# Reading side-chain changes in a nanobody against a CARDB domain

The target is a CARDB domain-containing protein from Bacteria candidate phyla.

Target sequence: MPLHGSRLLTVTALLLALPLAEAAADPKLTLTTWRIEPSTVKENQPWTVKLWVGNLGNEAPKKPFTVQVLGCDKEYAKCEKVYATQEIKTGTPDLAPGKLPGREIVMEIKQGLAKGEHFILVVVDAKKDNGDSIRKQVRVPVGFQKF

Starting nanobody, numbered sequentially rather than by an antibody scheme: EVQLLESGGGLVQAGDSLRLSCAASGRVSGIALMGWFRQAPGKEREFVAAIVDENGATYYADSVKGRFTISRDNAKNTVYLQMNSLKPEDTAIYYCAAVRPGYSLSGNPRPLMSYWGQGTQVTVSS

Predicted starting complex, target first:
């Protein structure tokens, strides 16, 4: 008996009525700055990419994240060689919102490079554990004099 | 040895606008980021806005998006914070900050340096 009347009630209602999940109070990792060490990379010598990762969001990151330095072709179309990879632990004050310069990350690269122009991709949070990843294209001249 | 000089703070009423300036001097070549932070009494310093030198990308705290705009005049090594539709909760000391990586003349890396101005007071009365 009651089921007949409720046909009208199976309406649909609704629409959307929800609040979206609150915009998640997300970390927003950023690459505050980076540099190559030494500033002029020497042919066939080890070298380093040093990064400073900050957080310009409104929450600290809650998950570790992966940083990579990848070797690429000239157009950055294929970036499959892994020069360095590192998991970065979180939960420290240098990754709190708004801290400058942020966490220092040292990516040591034992594989030397031949003389010439090389192209790398620096990837922060490669697995997107704390939001979007950062992908920075970097040109690395090796064996050239300082300009 | 980067020096940051802020100006433009003051007392205004809710709904007003202000424009802060931060002029960088000294070893300004190689500044990678400039930005604004603020600290209200009894609170921790919080991020407001930043501009990255390499590509001019801008970043804003959620609390100021749509009301504040950061911009830069590269010829003057100066960043500006245009603050529109000011609210009493924007009352704070506003600090300019800069981040500068560096190398010695021989190309050896130097420690990363962060620089802070002395701050300028912004007071928004209701």
């Amino acid at each position: 008996m009651p089921l007949h009347g409720s046909r009208l009630l199976t309406v649909t209602a609704l629409l959307l009525a929800l609040p979206l999940a609150e915009a998640a109070a997300d970390p927003k990792l950023t690459l505050t700055t980076w540099r190559i060490e030494p500033s002029t990379v020497k042919e066939n010598q080890p070298w380093t990419v040093k990064l400073w990762v900050g957080n310009l969001g409104n929450e600290a990151p809650k998950k570790p994240f992966t940083v990579q330095v990848l070797g690429c072709d000239k157009e950055y179309a294929k970036c499959e060689k892994v020069y360095a990879t590192q998991e970065i632990k979180t939960g420290t004050p240098d990754l709190a919102p708004g801290k400058l310069p942020g966490r220092e990350i040292v990516m040591e690269i034992k594989q030397g490079l031949a003389k010439g122009e090389h192209f790398i991709l620096v990837v922060v949070d490669a697995k997107k554990d704390n939001g979007d990843s950062i992908r920075k294209q970097v040109r690395v001249p090796v064996g050239f004099q300082k300009f | 040895e980067v020096q940051l000089l802020e100006s433009g703070g003051g007392l205004v009423q809710a709904g007003d606008s202000l424009r802060l300036s931060c002029a960088a001097s000294g070893r300004v070549s190689g500044i990678a980021l400039m930005g604004w932070f603020r600290q209200a009494p009894g609170k921790e310093r919080e991020f407001v806005a930043a501009i990255v030198d390499e590509n001019g990308a801008t970043y804003y705290a959620d609390s100021v998006k749509g009301r504040f705009t950061i911009s830069r005049d590269n010829a003057k090594n100066t960043v500006y914070l245009q603050m529109n539709s000011l609210k009493p909760e924007d009352t704070a000391i506003y600090y300019c900050a800069a981040v500068r990586p560096g190398y010695s003349l021989s190309g050896n890396p130097r420690p990363l340096m962060s620089y802070w101005g002395q701050g300028t007071q912004v007071t928004v009365s209701s």

All structures and outcomes here are computational predictions, and none has been checked by experiment.

## 1. Binder positions 33 and 114

The starting nanobody, our baseline, cannot be placed reliably on the target, so its contacts are unknown. What follows from changing leucine 33 to isoleucine in CDR1 and serine 114 to arginine in CDR3?

Result: The variant is predicted to bind worse. Its placement is also uncertain, so contacts offer no explanation.

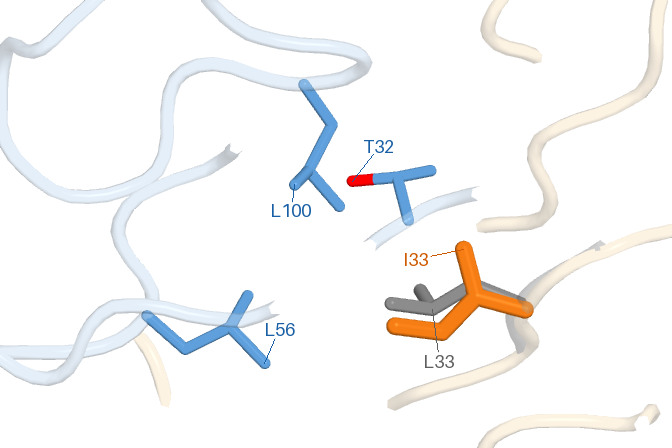
Leucine 33 to isoleucine near target Thr32, Leu56 and Leu100, with the old binder overlaid on the new pose (old side chain gray, new orange, target blue). In every panel, a dashed line is a polar contact in that particular model; a bond that most other predictions lack is treated as absent in the text.

## 2. Binder positions 104 and 114

What if CDR3 takes serine 104 to phenylalanine, adding an aromatic ring, and serine 114 to glutamine, lengthening a polar side chain?

Result: Predicted binding is worse. No dependable pose emerges, and neither change can be singled out.

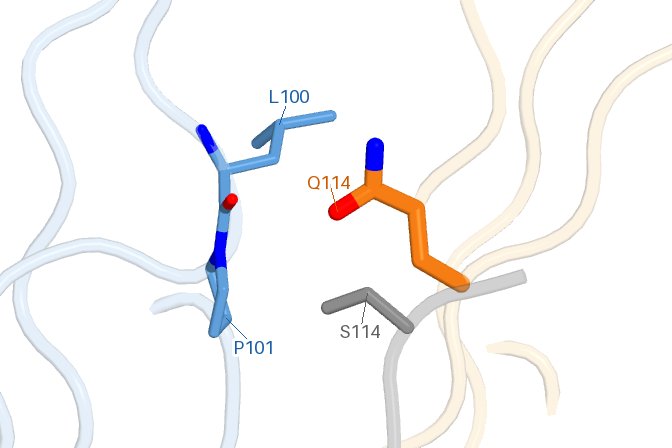
Serine 114 to glutamine, with target Leu100 and Pro101.

## 3. Binder positions 110 and 111

Arginine 110 to aspartate reverses a charge in CDR3, and proline 111 to isoleucine frees its backbone. How does the pair fare?

Result: It is predicted to bind worse, with no settled interface to show why.

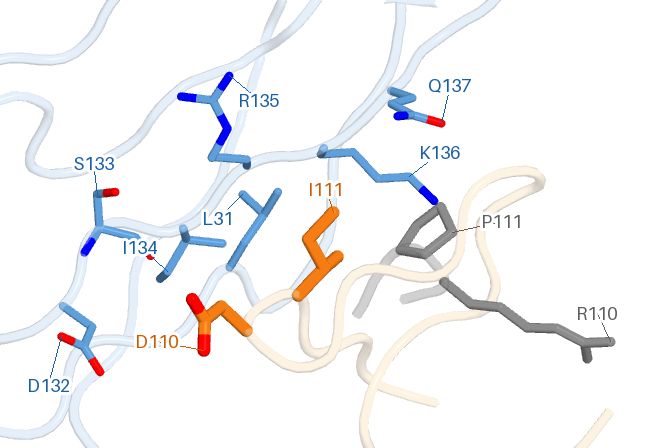
Arginine 110 to aspartate and proline 111 to isoleucine, overlaid on the new pose near target Leu31 and Asp132 to Gln137.

## 4. Binder positions 59 and 107

Tyrosine 59 to phenylalanine removes a hydroxyl from CDR2, while glycine 107 to arginine adds bulk and charge to CDR3. What do you expect?

Result: The prediction is for worse binding, and the pose remains unresolved.

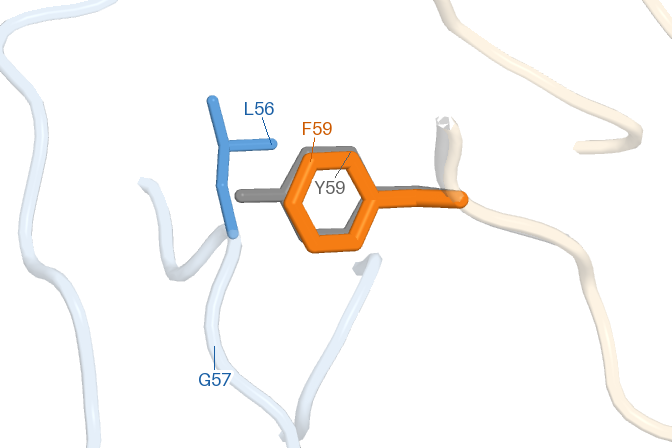
Tyrosine 59 to phenylalanine, overlaid on the new pose near target Leu56 and Gly57.

## 5. Binder position 103

What does trading a ring for an acid in CDR3, tyrosine 103 to glutamate, do?

Result: Predicted binding is about the same. With neither design reliably docked, this says little about the ring's role.

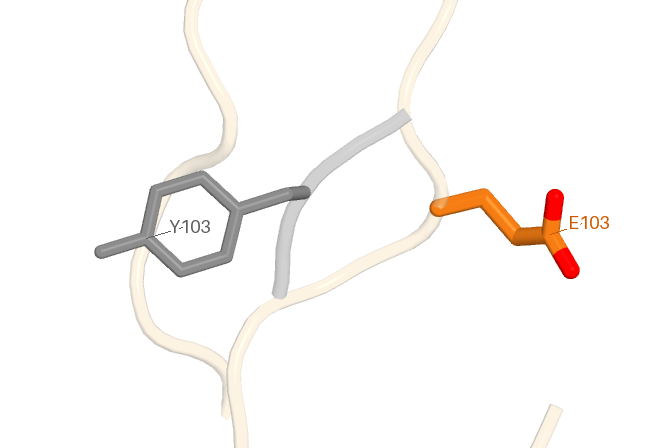
Tyrosine 103 to glutamate, overlaid on the new pose, with no target residue close enough to draw.

## 6. Binder position 109

Proline 109 to tyrosine gives CDR3 a freer backbone and a broad aromatic face. Does that matter?

Result: The variant is predicted to bind much like the baseline, still without a trustworthy pose.

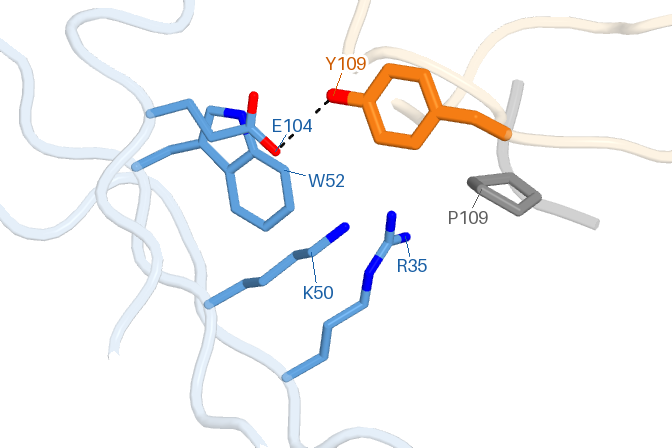
Proline 109 to tyrosine, overlaid on the new pose near target Arg35, Lys50, Trp52 and Glu104.

## 7. Binder position 54

Glutamate 54 to proline removes a charge from CDR2 and restricts its backbone. Which way does it go?

Result: Predicted binding hardly moves, and placement stays uncertain.

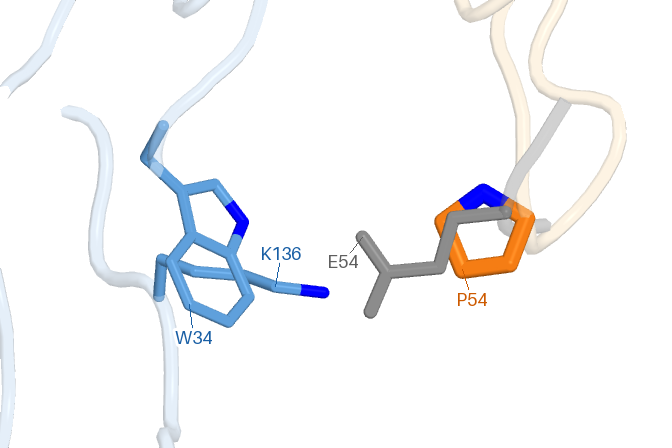
Glutamate 54 to proline, with target Trp34 and Lys136.

## 8. Binder positions 107 and 114

What happens when CDR3 gains two rings, through glycine 107 to tyrosine and serine 114 to phenylalanine?

Result: The variant is predicted to bind worse. There are no reliable contacts to account for it.

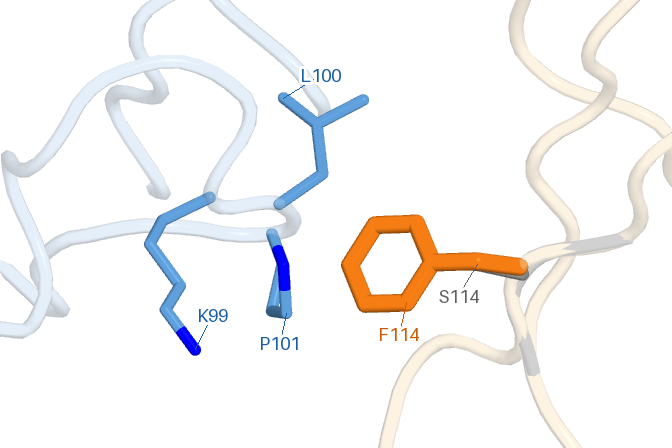
Serine 114 to phenylalanine, overlaid on the new pose near target Lys99, Leu100 and Pro101.

## 9. Binder position 113

How does methionine 113 to tyrosine, a flexible CDR3 side chain exchanged for a flat ring, compare?

Result: Predicted binding is essentially unchanged, with the pose still undefined.

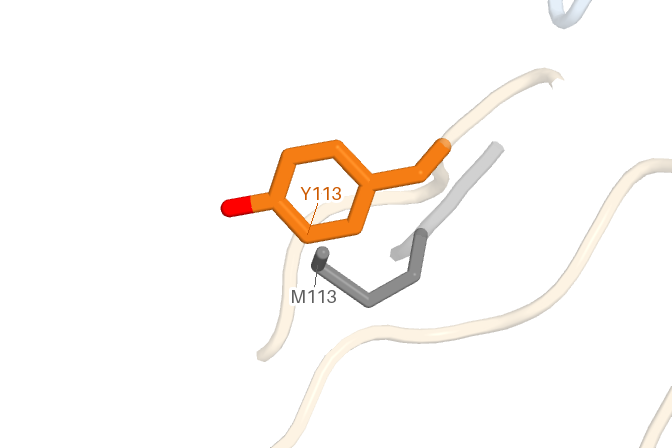
Methionine 113 to tyrosine, with no target residue close enough to draw.

## 10. Binder position 99

Valine 99 to glutamate replaces a small hydrophobic residue with an acid at the base of CDR3. What is the effect?

Result: Binding is predicted to be worse. A charge may be unwelcome here, though no settled pose supports that guess.

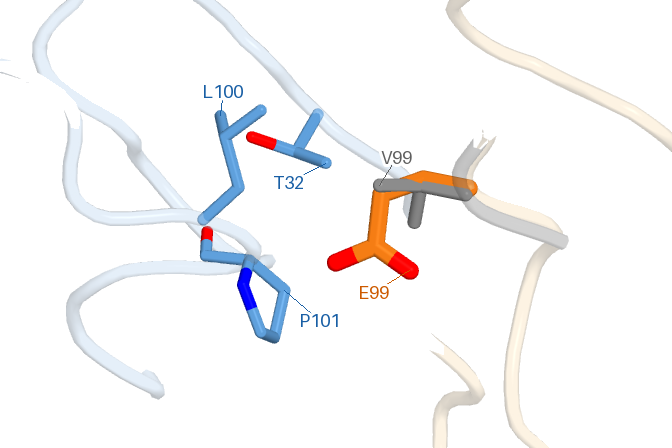
Valine 99 to glutamate, overlaid on the new pose near target Thr32, Leu100 and Pro101.

## 11. Binder position 112

The baseline is still the starting nanobody, with its contacts unknown. What does leucine 112 to proline, beside Pro111 in CDR3, do?

Result: The variant is predicted to bind far better and becomes the baseline. A defined pose appears, with Pro112 resting against target Thr33, Trp52 and Pro101. Proline rings sit well against aromatic faces, and consecutive prolines stiffen a loop, so both fit and reduced flexibility may contribute.

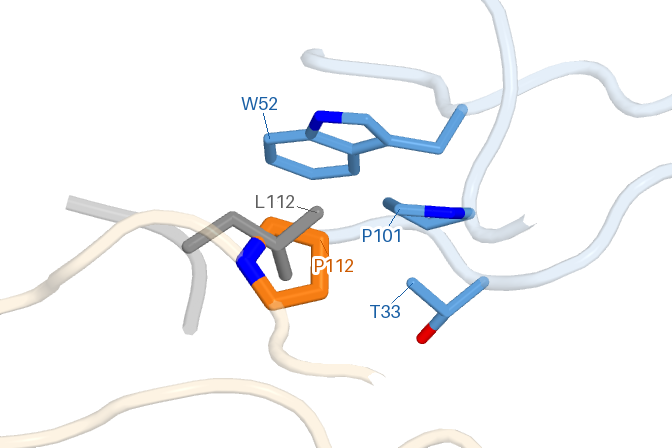
Leucine 112 to proline, with target Thr33, Trp52 and Pro101.

## 12. Binder positions 57 and 102

In CDR2, Ala57 has no lasting target contact; in CDR3, Gly102 only grazes target Arg35. What comes of alanine 57 to aspartate with glycine 102 to proline?

Result: Predicted binding is far better, and both changes enter the baseline. Asp57 makes no steady contact either, while Pro102 lies against target Thr33, Arg35 and Trp52 and hydrogen bonds to Arg35 through its backbone.

Elsewhere, binder Leu33 meets target Leu100, and binder Tyr59 contacts and hydrogen bonds to target Thr30. Binder Glu54 loses its salt bridge to target Lys136. The contacts suggest that proline fills space and steadies the loop, but neither change is tested alone.

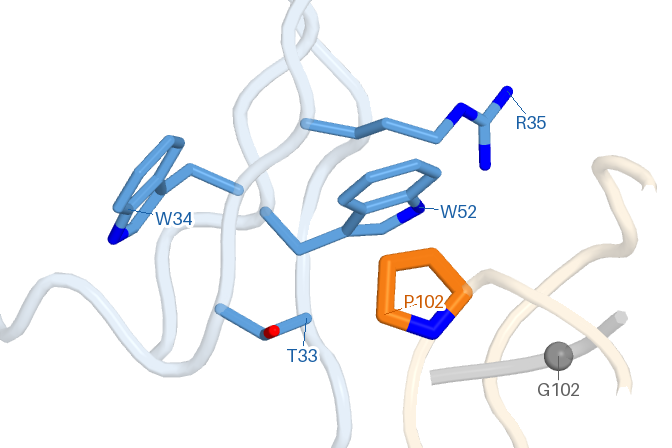
Glycine 102 to proline, with target Thr33, Trp34, Arg35 and Trp52.

## 13. Binder position 32

Ala32 in CDR1 lightly brushes target Thr32 and Thr33. What about alanine 32 to threonine, which adds a hydroxyl and a branch?

Result: The variant is predicted to bind worse. Yet the new threonine hydrogen bonds to the backbone of target Thr32 and presses against target Thr33. These contacts do not explain the loss; crowding or the cost of stripping water from the hydroxyl might.

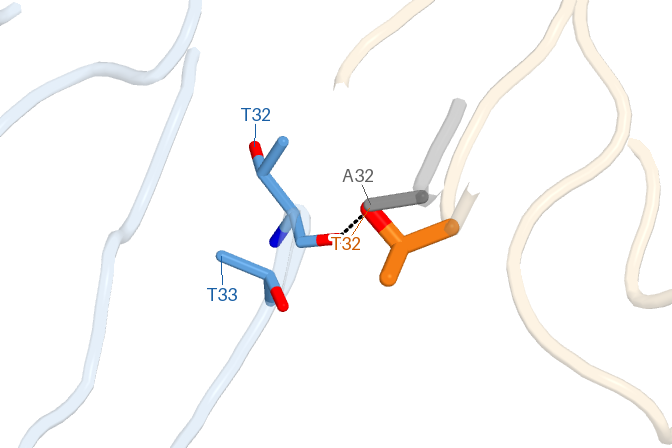
Binder alanine 32 to threonine, with target Thr32 and Thr33.

## 14. Binder positions 59 and 110

Tyr59 in CDR2 lies against target Thr30 and Leu56 and hydrogen bonds to Thr30. Arg110 in CDR3 just reaches target Arg35. How do tyrosine 59 to aspartate and arginine 110 to tyrosine fare together?

Result: Predicted binding is far worse, and the pose is no longer reliable. A short acid is a poor substitute for a ring against leucine, which makes position 59 a plausible cause, though position 110 may share the blame.

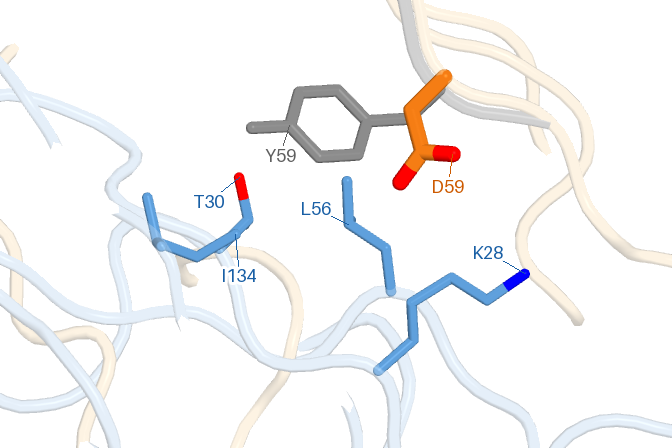
Tyrosine 59 to aspartate, with the variant overlaid on the baseline pose near target Lys28, Thr30, Leu56 and Ile134.

## 15. Binder positions 53 and 112

Asp53 in CDR2 forms a salt bridge with target Lys136, and Pro112 in CDR3 touches target Thr33, Trp52 and Pro101. What follows from aspartate 53 to phenylalanine with proline 112 to serine?

Result: This variant is predicted to bind worse. Neither new residue holds a steady contact, and the pose shifts. Binder Tyr59 loses its hydrogen bond to target Thr30, while binder Tyr60 and Asp62 lose a backbone hydrogen bond and a salt bridge, respectively, to target Lys28.

New contacts join binder Glu54 to target Lys136, binder Tyr59 to target Lys28, and binder Asp62 to target Asn58, but apparently do not compensate. The loss fits the value of Pro112 in variant 11, although removing Asp53 could matter too.

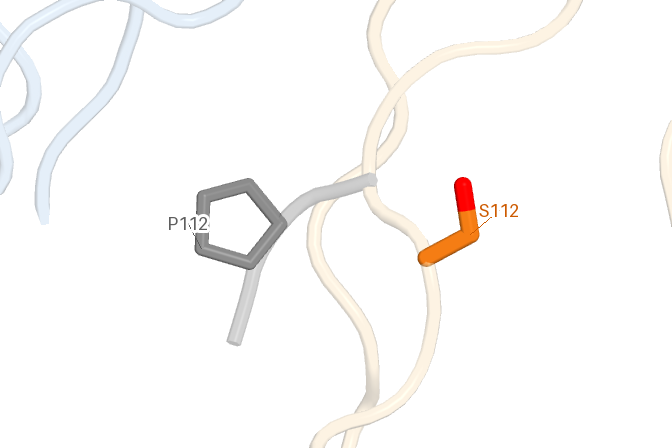
Proline 112 to serine, overlaid on the new pose, with no target residue close enough to draw.

## 16. Binder position 109

Pro109 in CDR3 now rests against target Arg35. What does the polar change proline 109 to asparagine bring?

Result: Predicted binding stays about level, and the baseline stands. Binder Asn109 and Ser104 both gain hydrogen bonds to target Arg35, but the binder's Tyr59 bond to target Thr30 and Asp62 salt bridge to target Lys28 disappear. The gains and losses may cancel.

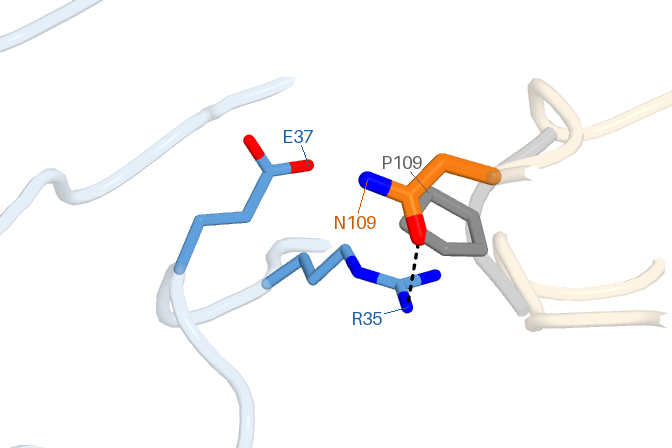
Proline 109 to asparagine, with target Arg35 and Glu37.

## 17. Binder positions 109 and 114

In CDR3, Pro109 contacts target Arg35 and Ser114 contacts target Leu100. What do proline 109 to tyrosine and serine 114 to aspartate do together?

Result: The pair is predicted to bind better and joins the baseline. Tyr109 spans target Arg35 and Trp52, while Asp114 keeps the contact with Leu100. An aromatic ring suits both arginine and tryptophan and may need a settled pose to help, since it made little difference in variant 6. The gain could also come from Asp114, which is never tested alone.

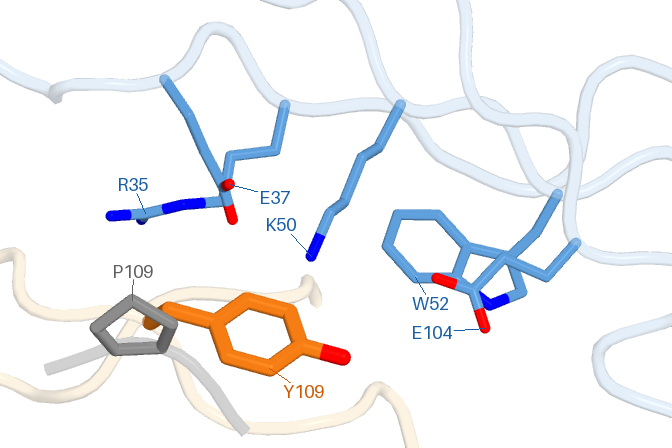
Proline 109 to tyrosine, with target Arg35, Glu37, Lys50, Trp52 and Glu104.

## The best design and what the target wants

The best design carries Asp57, Pro102, Tyr109, Pro112 and Asp114. It has a confidently modelled interface and is predicted to bind far better than the start.

Its sequence: EVQLLESGGGLVQAGDSLRLSCAASGRVSGIALMGWFRQAPGKEREFVAAIVDENGDTYYADSVKGRFTISRDNAKNTVYLQMNSLKPEDTAIYYCAAVRPPYSLSGNYRPPMDYWGQGTQVTVSS

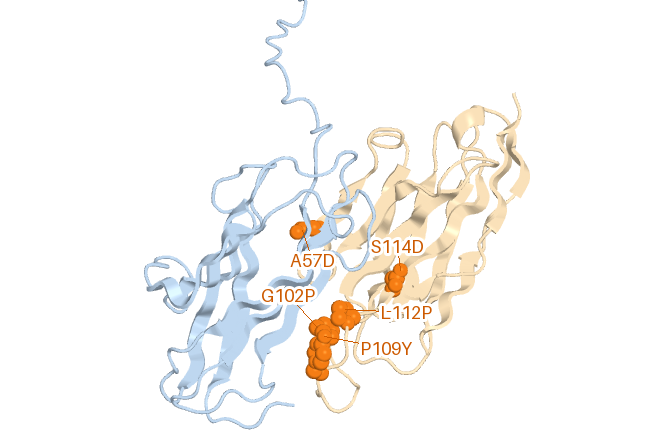
The whole final complex, with the target pale blue, the binder pale orange and side chains that differ from the start as orange spheres.

The predictions favor a stiff, ring-rich CDR3 over target Thr33, Arg35 and Trp52. Proline at binder position 112 has the clearest support, because its large gain comes from a single change. Pro102 and Tyr109 cover the same patch, though each is adopted with a partner change. Binder Tyr103 also leans on target Arg35, and the backbones of Pro102 and Gly107 hydrogen bond to it.

Around target Leu100, the models favor keeping the hydrophobic binder residues Leu33, Val99 and framework Phe37, with a short side chain such as aspartate at 114. Binder Tyr59 covers target Thr30 and Leu56, with framework Phe47 also against Leu56, suggesting that these positions should stay aromatic.

The predictions argue against glutamate at binder position 99 and threonine at 32. More tentatively, since the evidence comes from paired changes, they disfavor bulky residues at 107 and 114 and replacing Tyr59, Arg110 or Pro112. Extra hydrogen bonds alone do not ensure better predicted binding; the gains here accompany rings fitted against the target's surface.